# A minibinder against a Nocardia YbaB/EbfC protein

The starting design was an 87-residue minibinder that met its target, a YbaB/EbfC DNA-binding family protein from Nocardia, with two helices and a strand. Every structure and binding effect described here was predicted by computer, not measured.

Target sequence: MSAEMDALVANATQKLEALEAALYGLKQVRGRHTTDDGSVTVEVDSDGALVALSLAETVTSLPPAEVGQLIVWACRQAAEDAGNQRSKVVATLNESFVPPANPAGGTIGGGPDSA

Starting binder: NAELEVEFETKEDQIEFIALLIAFLQRVAEAKNEKKEAKETKAEYEKEAKETKDPRLKERLLGMIRFIDLFIKYGPKDITIKFKKKN

Modelled complex:
Amino acid sequence: MSAEMDALVANATQKLEALEAALYGLKQVRGRHTTDDGSVTVEVDSDGALVALSLAETVTSLPPAEVGQLIVWACRQAAEDAGNQRSKVVATLNESFVPPANPAGGTIGGGPDSA
Amino acid sequence: NAELEVEFETKEDQIEFIALLIAFLQRVAEAKNEKKEAKETKAEYEKEAKETKDPRLKERLLGMIRFIDLFIKYGPKDITIKFKKKN
Repeated sequence: MSAEMDALVANATQKLEALEAALYGLKQVRGRHTTDDGSVTVEVDSDGALVALSLAETVTSLPPAEVGQLIVWACRQAAEDAGNQRSKVVATLNESFVPPANPAGGTIGGGPDSA
Repeated sequence: NAELEVEFETKEDQIEFIALLIAFLQRVAEAKNEKKEAKETKAEYEKEAKETKDPRLKERLLGMIRFIDLFIKYGPKDITIKFKKKN
């Protein structure tokens, strides 16, 4: 195996590892929101589905009519947060597959950059 | 911290559980004695769970009873409900 082929294999391996990490990260994305008064914390999965709801003791001090609205609002904010986190993972993945800004070093025959 | 895990088959079942949770929290927030009101609500849900012919309502009520037990035991401390989807 030539030095040029070794460099090609190493570069491809790094990109595949980055892709696997990003795909795993997409499945692990969680959105989270804690209300301003701290009474409700919501966690959602990458699809926006509710996976955890935490209630602080202050939740019973809220006006009764507002409790439901606050919980629903927190769920929506957590879903927005999950979307933002997912977008960051996608952006990182796209950067891994974008060619270097200087294509002069893009030939396979450039050899390994050991120095 | 107290934690409870509840499994749900559908999103609608999860929403209905949250509605019961909200109703419970509202009732307790209006009460002069939170633990006494929680015990009364638990007894009402136990009766309804025994009487209902709707197995999904029964499952939701049993889940709420478990939450109310944690609320009574730990008082107004933080309680976390974890939701797990049934496949």

The binder's second strand paired with the target's strand at Val51, Leu53 and Leu55. Binder helix 1 lay across a largely nonpolar surface that included target Leu50, Val59, Pro64, Val67 and Ile71, while helix 3 touched target Leu55 and Thr60. Each design was made from the current lead, initially this starting binder, and compared with it.

## The pairing strand and its loop

The first edit, I79L, replaced a binder isoleucine whose backbone hydrogen-bonded to that of target Leu55. Predicted affinity was essentially unchanged, and the edit was not kept. Leucine made the same backbone bond, so one aliphatic side chain apparently served as well as the other.

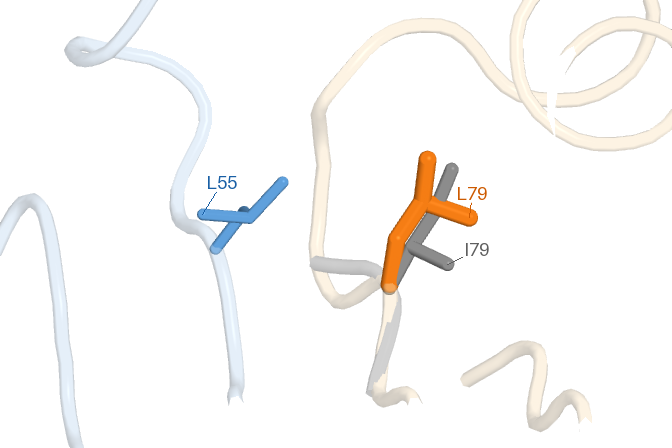
I79L beside target Leu55, with the old side chain gray, the new one orange and target residues blue. Here and below, any dashes link polar atoms that lie close in one sampled model; the discussion ignores those that don't recur across predictions.

F83S changed a phenylalanine that rested against target Leu50, Val51 and Ala52 and shared a backbone hydrogen bond with Val51. The modelled interaction became far weaker, and no reliable binding pose emerged. Serine can form the same backbone bond, so the likelier loss was the ring's nonpolar surface.

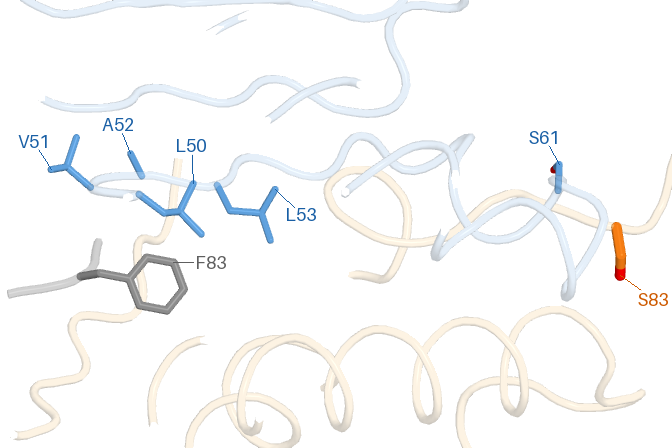
F83S overlaid on the earlier pose, near target Leu50, Val51 and Ala52.

In the loop before the strand, P76Y replaced a proline lying against target Glu57. This was expected neither to help nor to hurt, and the lead stayed. Tyrosine touched target Ala56, Glu57 and Thr60, but helix 1 traded several contacts and binder Glu34 came near the like charge of Glu57. Gains and losses may have cancelled.

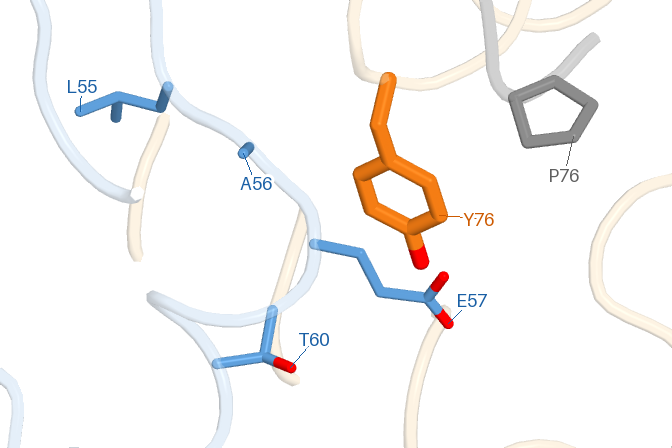
P76Y near target Ala56, Glu57 and Thr60, with the old binder overlaid on the new pose.

## Helices 1 and 2 and the middle of the strand

Q26E altered a helix 1 glutamine that touched target Pro64 and hydrogen-bonded to its backbone. The edit was expected to enhance affinity, and this design became the current lead. Glutamate lay against target Val67 and bonded to the backbone of Gly68, while binder Val28 gained contact with target Thr60. The benefit may have come from a better seating of the helix.

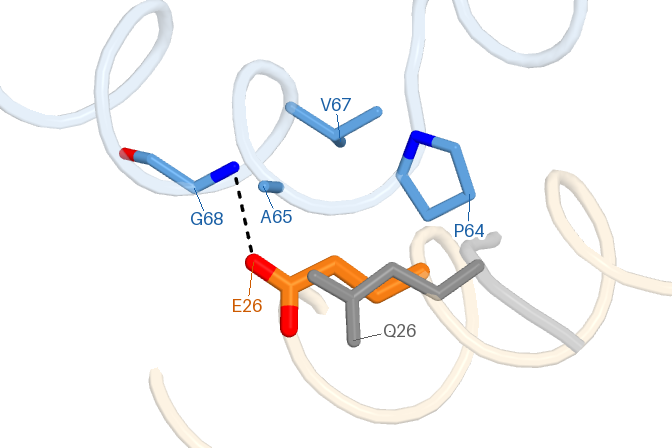
Q26E beside target Pro64, Val67 and Gly68.

Binder Thr80 sat against target Ser54 and hydrogen-bonded to it. With T80Q, the modelled interaction got much weaker, and the binder could not be placed with confidence. Threonine's short, branched side chain favors strand geometry and holds a hydroxyl near the backbone. Glutamine, though also polar, was probably too long and flexible to substitute.

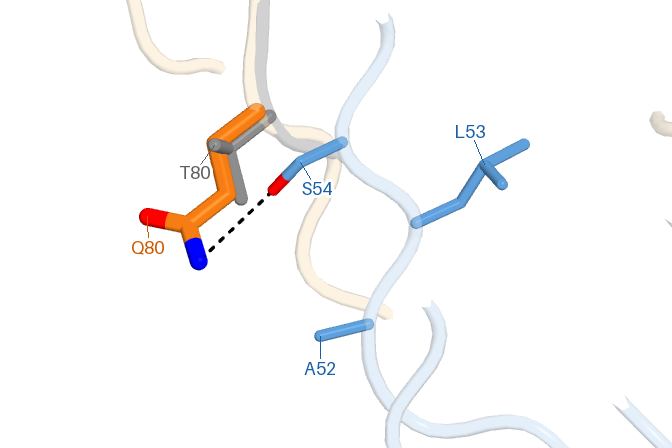
T80Q beside target Ala52, Leu53 and Ser54.

A29R put arginine in place of a helix 1 alanine tucked against target Thr60 and Pro64. The change was expected to hurt. Arginine kept those contacts and hydrogen-bonded to the target backbone at Val59, Thr60 and Leu62. However, binder Glu26 lost its hold on target Val67 and Gly68, and binder Leu25 left target Leu55. Making room for a long side chain seemingly cost more than the new bonds returned.

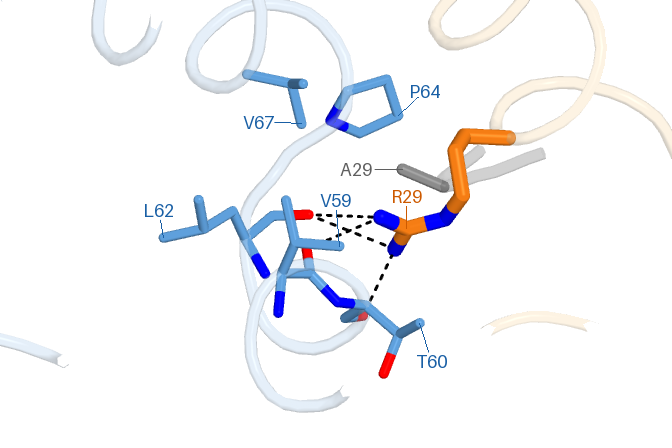
A29R among target Val59, Thr60, Leu62 and Pro64.

E26Q/E34M changed both the glutamate at target Val67 and Gly68 and a helix 2 glutamate that hydrogen-bonded to target Thr60. Together the edits were expected to reduce affinity. Gln26 only grazed the target, Met34 touched Thr60 without a hydrogen bond, and binder Val28 lost its Thr60 contact. The result agreed with the earlier preference for Glu26, but methionine's share could not be separated.

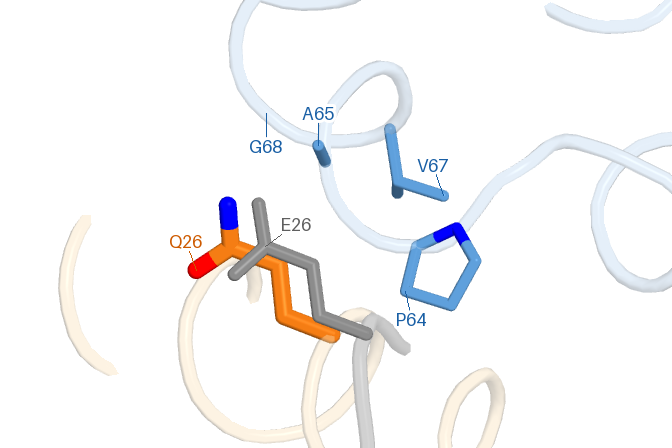
The E26Q edit near target Pro64, Val67 and Gly68.

## Around target Leu55 to Thr60

F71K/D78Y replaced a helix 3 phenylalanine resting on target Thr60 and a strand aspartate touching target Ala56. The modelled interaction got stronger, and both edits passed into the current lead. Lys71 only brushed target Glu57 and Thr60, while Tyr78 lay on Ala56. Binder Lys77 gained a backbone bond with Glu57, although binder Leu25 and Pro76 loosened from target Leu55 and Glu57, respectively. Longer strand pairing and less negative charge near Glu57 were plausible reasons, but neither edit was tested alone.

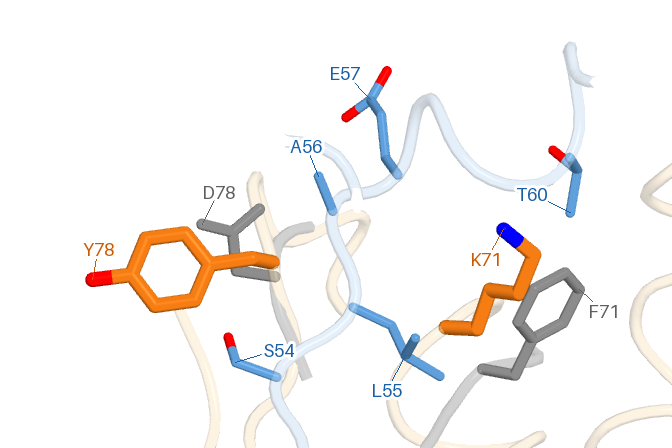
F71K/D78Y near target Ala56, Glu57 and Thr60.

Also on helix 3, F67K changed the phenylalanine in contact with target Leu55. A large loss of affinity was predicted, with no dependable pose. The ring probably filled nonpolar space between helix 3 and that leucine, which a slender, charged side chain would do poorly.

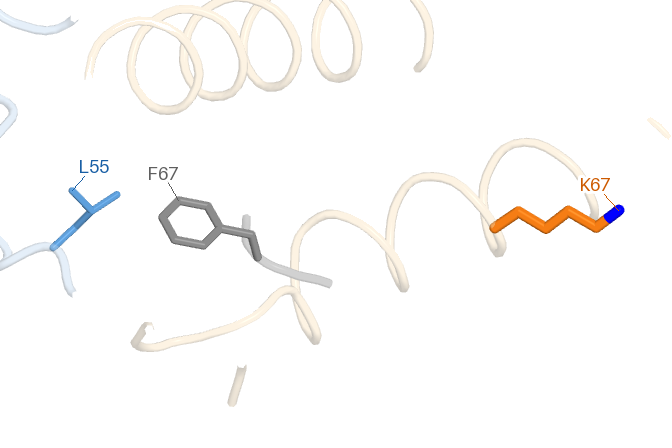
F67K overlaid on the earlier pose, beside target Leu55.

E34K reversed the charge of the binder glutamate bonded to target Thr60. This was expected to help, and the design took over as the current lead. Lysine hydrogen-bonded to the backbone of Thr60, presumably donating to its carbonyl, which neither a charged glutamate nor methionine can do. A positive charge may also have suited the neighborhood of target Glu57.

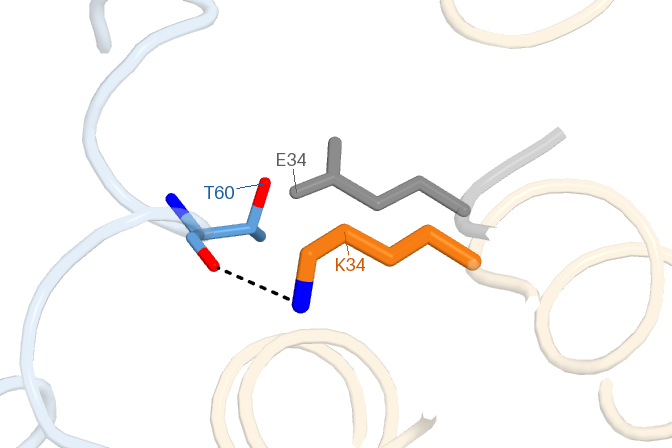
E34K beside target Thr60.

## The strand and helix 3

K77L/I81E changed two binder residues whose backbones paired with the target, at Glu57 and Leu53 respectively. The pair was expected to reduce affinity sharply, and no trustworthy complex was obtained. Glu81 may have put a charge into nonpolar surroundings, or Leu77 may have unsettled the loop. The design could not distinguish these possibilities.

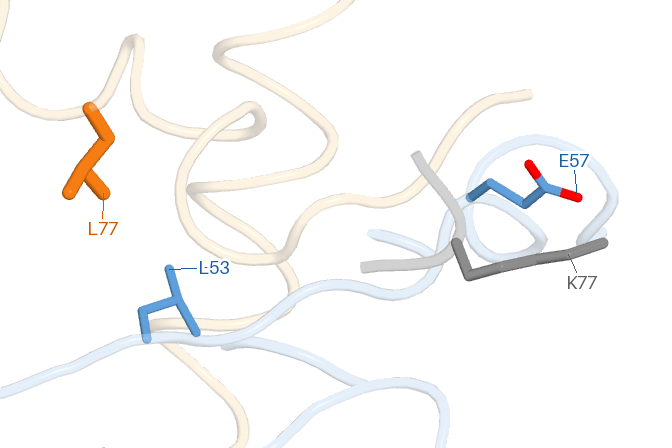
The K77L edit overlaid on the earlier pose, with target Leu53 and Glu57.

F67I exchanged the ring against target Leu55 for a branched aliphatic side chain. The modelled interaction weakened greatly, leaving the binder's position uncertain. Since lysine and isoleucine both fared poorly, nonpolar character alone was apparently insufficient. Phenylalanine's size and flat shape probably mattered, for the contact or for the binder's own core.

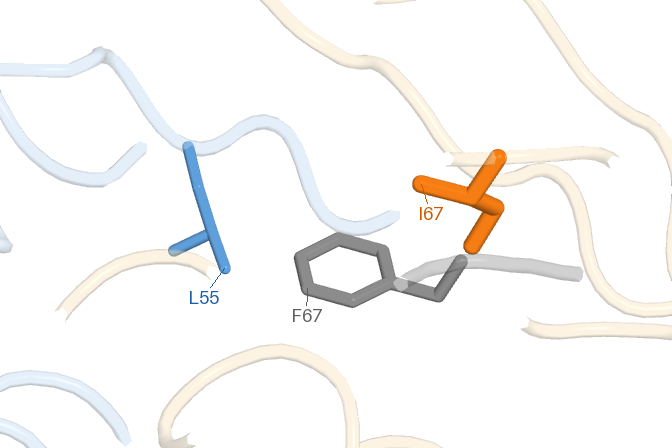
F67I beside target Leu55.

G75S/I79Q altered a loop glycine at the fringe of target Glu57 and the isoleucine paired with target Leu55. These edits were expected to hurt badly, and they yielded no convincing pose. Position 79 had accepted leucine, so glutamine's polarity was one suspect. Serine could equally have strained a turn that relied on glycine's flexibility.

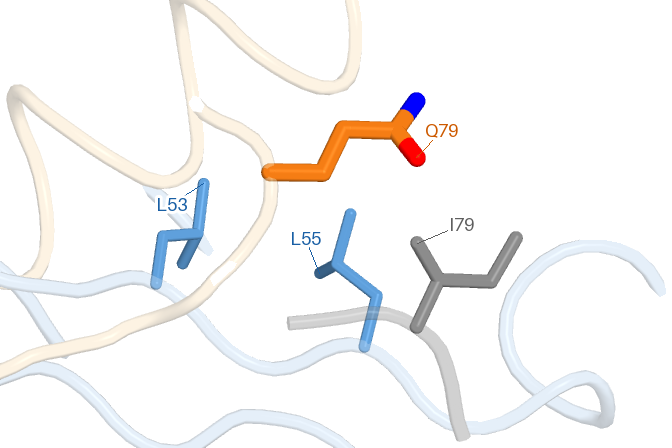
The I79Q edit overlaid on the earlier pose, near target Leu53 and Leu55.

## Helix 1 and the loop

E26Y substituted tyrosine for the glutamate that met target Val67 and Gly68. Predicted affinity fell. Tyrosine touched target Thr60, Pro64 and Val67 and bonded to the backbone of Leu62. Along helix 1, binder Ile18 moved from target Leu50 to Leu53, Ile22 exchanged target Gly68 and Ile71 for Val67, and Leu25 regained target Leu55. The ring seemed to shift the helix into a less favorable position, and like glutamine it lacked the Gly68 bond.

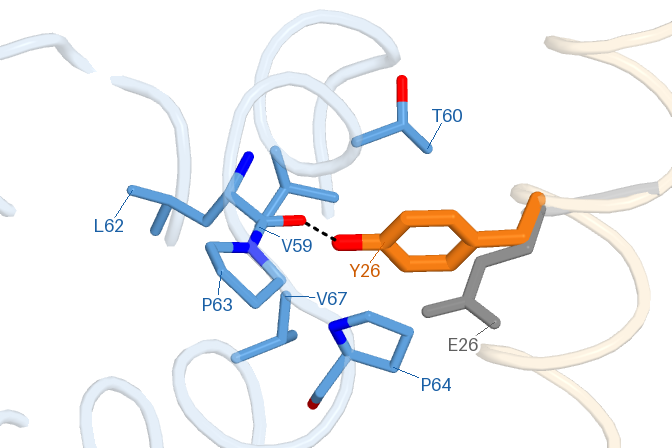
E26Y near target Thr60, Leu62, Pro64 and Val67, with the old binder overlaid on the new pose.

P76F replaced the loop proline, which by now made only marginal contact with target Glu57. The modelled interaction got weaker. Phenylalanine made just as little contact, while binder Lys34 settled against target Thr60 and binder Phe83 lost target Ala52. These small shifts did not clearly explain the result, especially as tyrosine had been neutral in the starting binder.

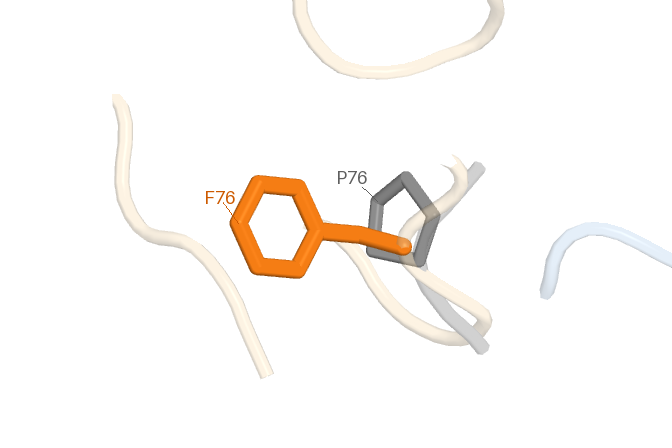
P76F, with no target residue close enough to be drawn.

I18E/A29L changed two helix 1 residues, the isoleucine on target Leu50 and the alanine against target Thr60 and Pro64. The combination was expected to reduce affinity greatly, and its pose was unreliable. Glutamate may have brought charge onto a nonpolar patch, and leucine may have crowded the site, as arginine seemed to. Either could have been responsible.

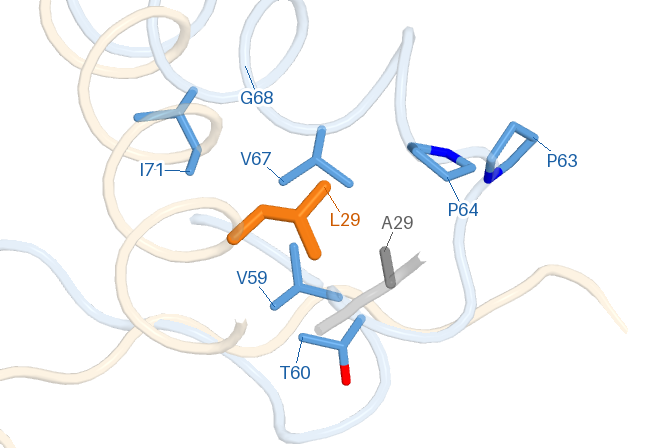
The A29L edit overlaid on the earlier pose, near target Thr60, Pro64 and Val67.

I18L replaced the same isoleucine on target Leu50 with its isomer. The modelled interaction stayed about the same, and the current lead was retained. Leucine lightly touched target Leu50, Leu53, Ile71 and Cys75, suggesting that this patch tolerated some variation in nonpolar shape.

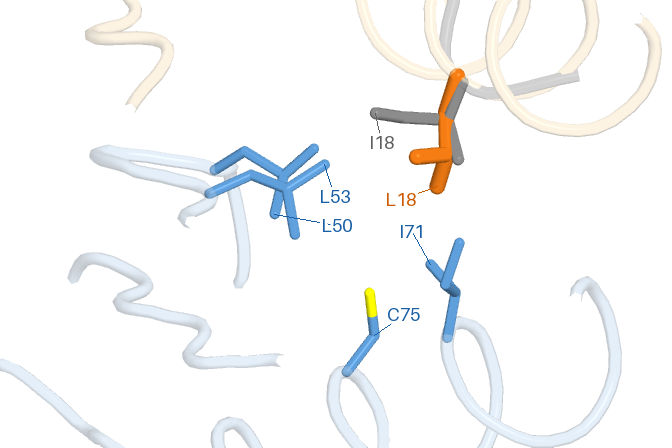
I18L among target Leu50, Leu53, Ile71 and Cys75.

## The whole interface

The best design carried Q26E/E34K/F71K/D78Y. Its interface was modelled with confidence, and its predicted interaction was far stronger than that of the starting binder.

Final binder: NAELEVEFETKEDQIEFIALLIAFLERVAEAKNKKKEAKETKAEYEKEAKETKDPRLKERLLGMIRFIDLKIKYGPKYITIKFKKKN

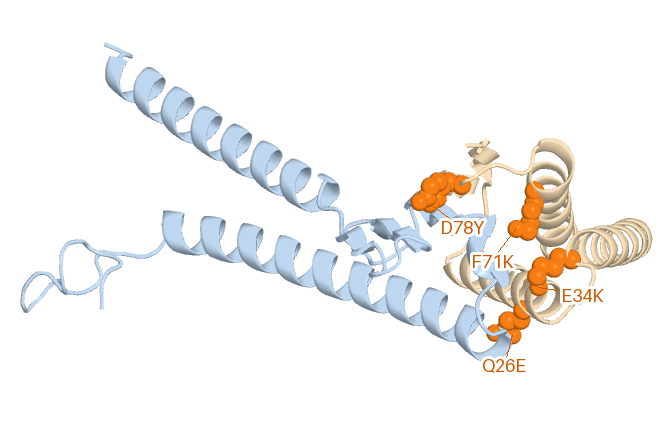
The final complex, with the target pale blue, the binder pale orange and the side chains that differ from the start as orange spheres.

The predictions favored a binder that paired its backbone with target Val51, Leu53, Leu55 and Glu57 through positions 83, 81, 79 and 77. Along that stretch they favored phenylalanine at 83, short, polar threonine at 80, and isoleucine or leucine at 79. Binder Phe67, over target Leu55, accepted neither replacement tried. Lys71 and Tyr78 were favored as a pair.

On helix 1, the predictions favored an aliphatic residue at 18, glutamate at 26 facing target Val67 and Gly68, and small alanine at 29. Binder Leu21, Ile22 and Leu25 supplied further nonpolar contact but were never varied. On helix 2, they favored lysine at 34, bonded to the backbone of target Thr60.

The predictions argued against bulk at binder positions 26 and 29, phenylalanine at 76, and removal of the rings at 67 and 83. Polar or charged residues at 18, 79 and 81 also looked risky, although each was tested only alongside another edit. Added contacts brought no predicted gain when they came at the expense of those already made by helix 1.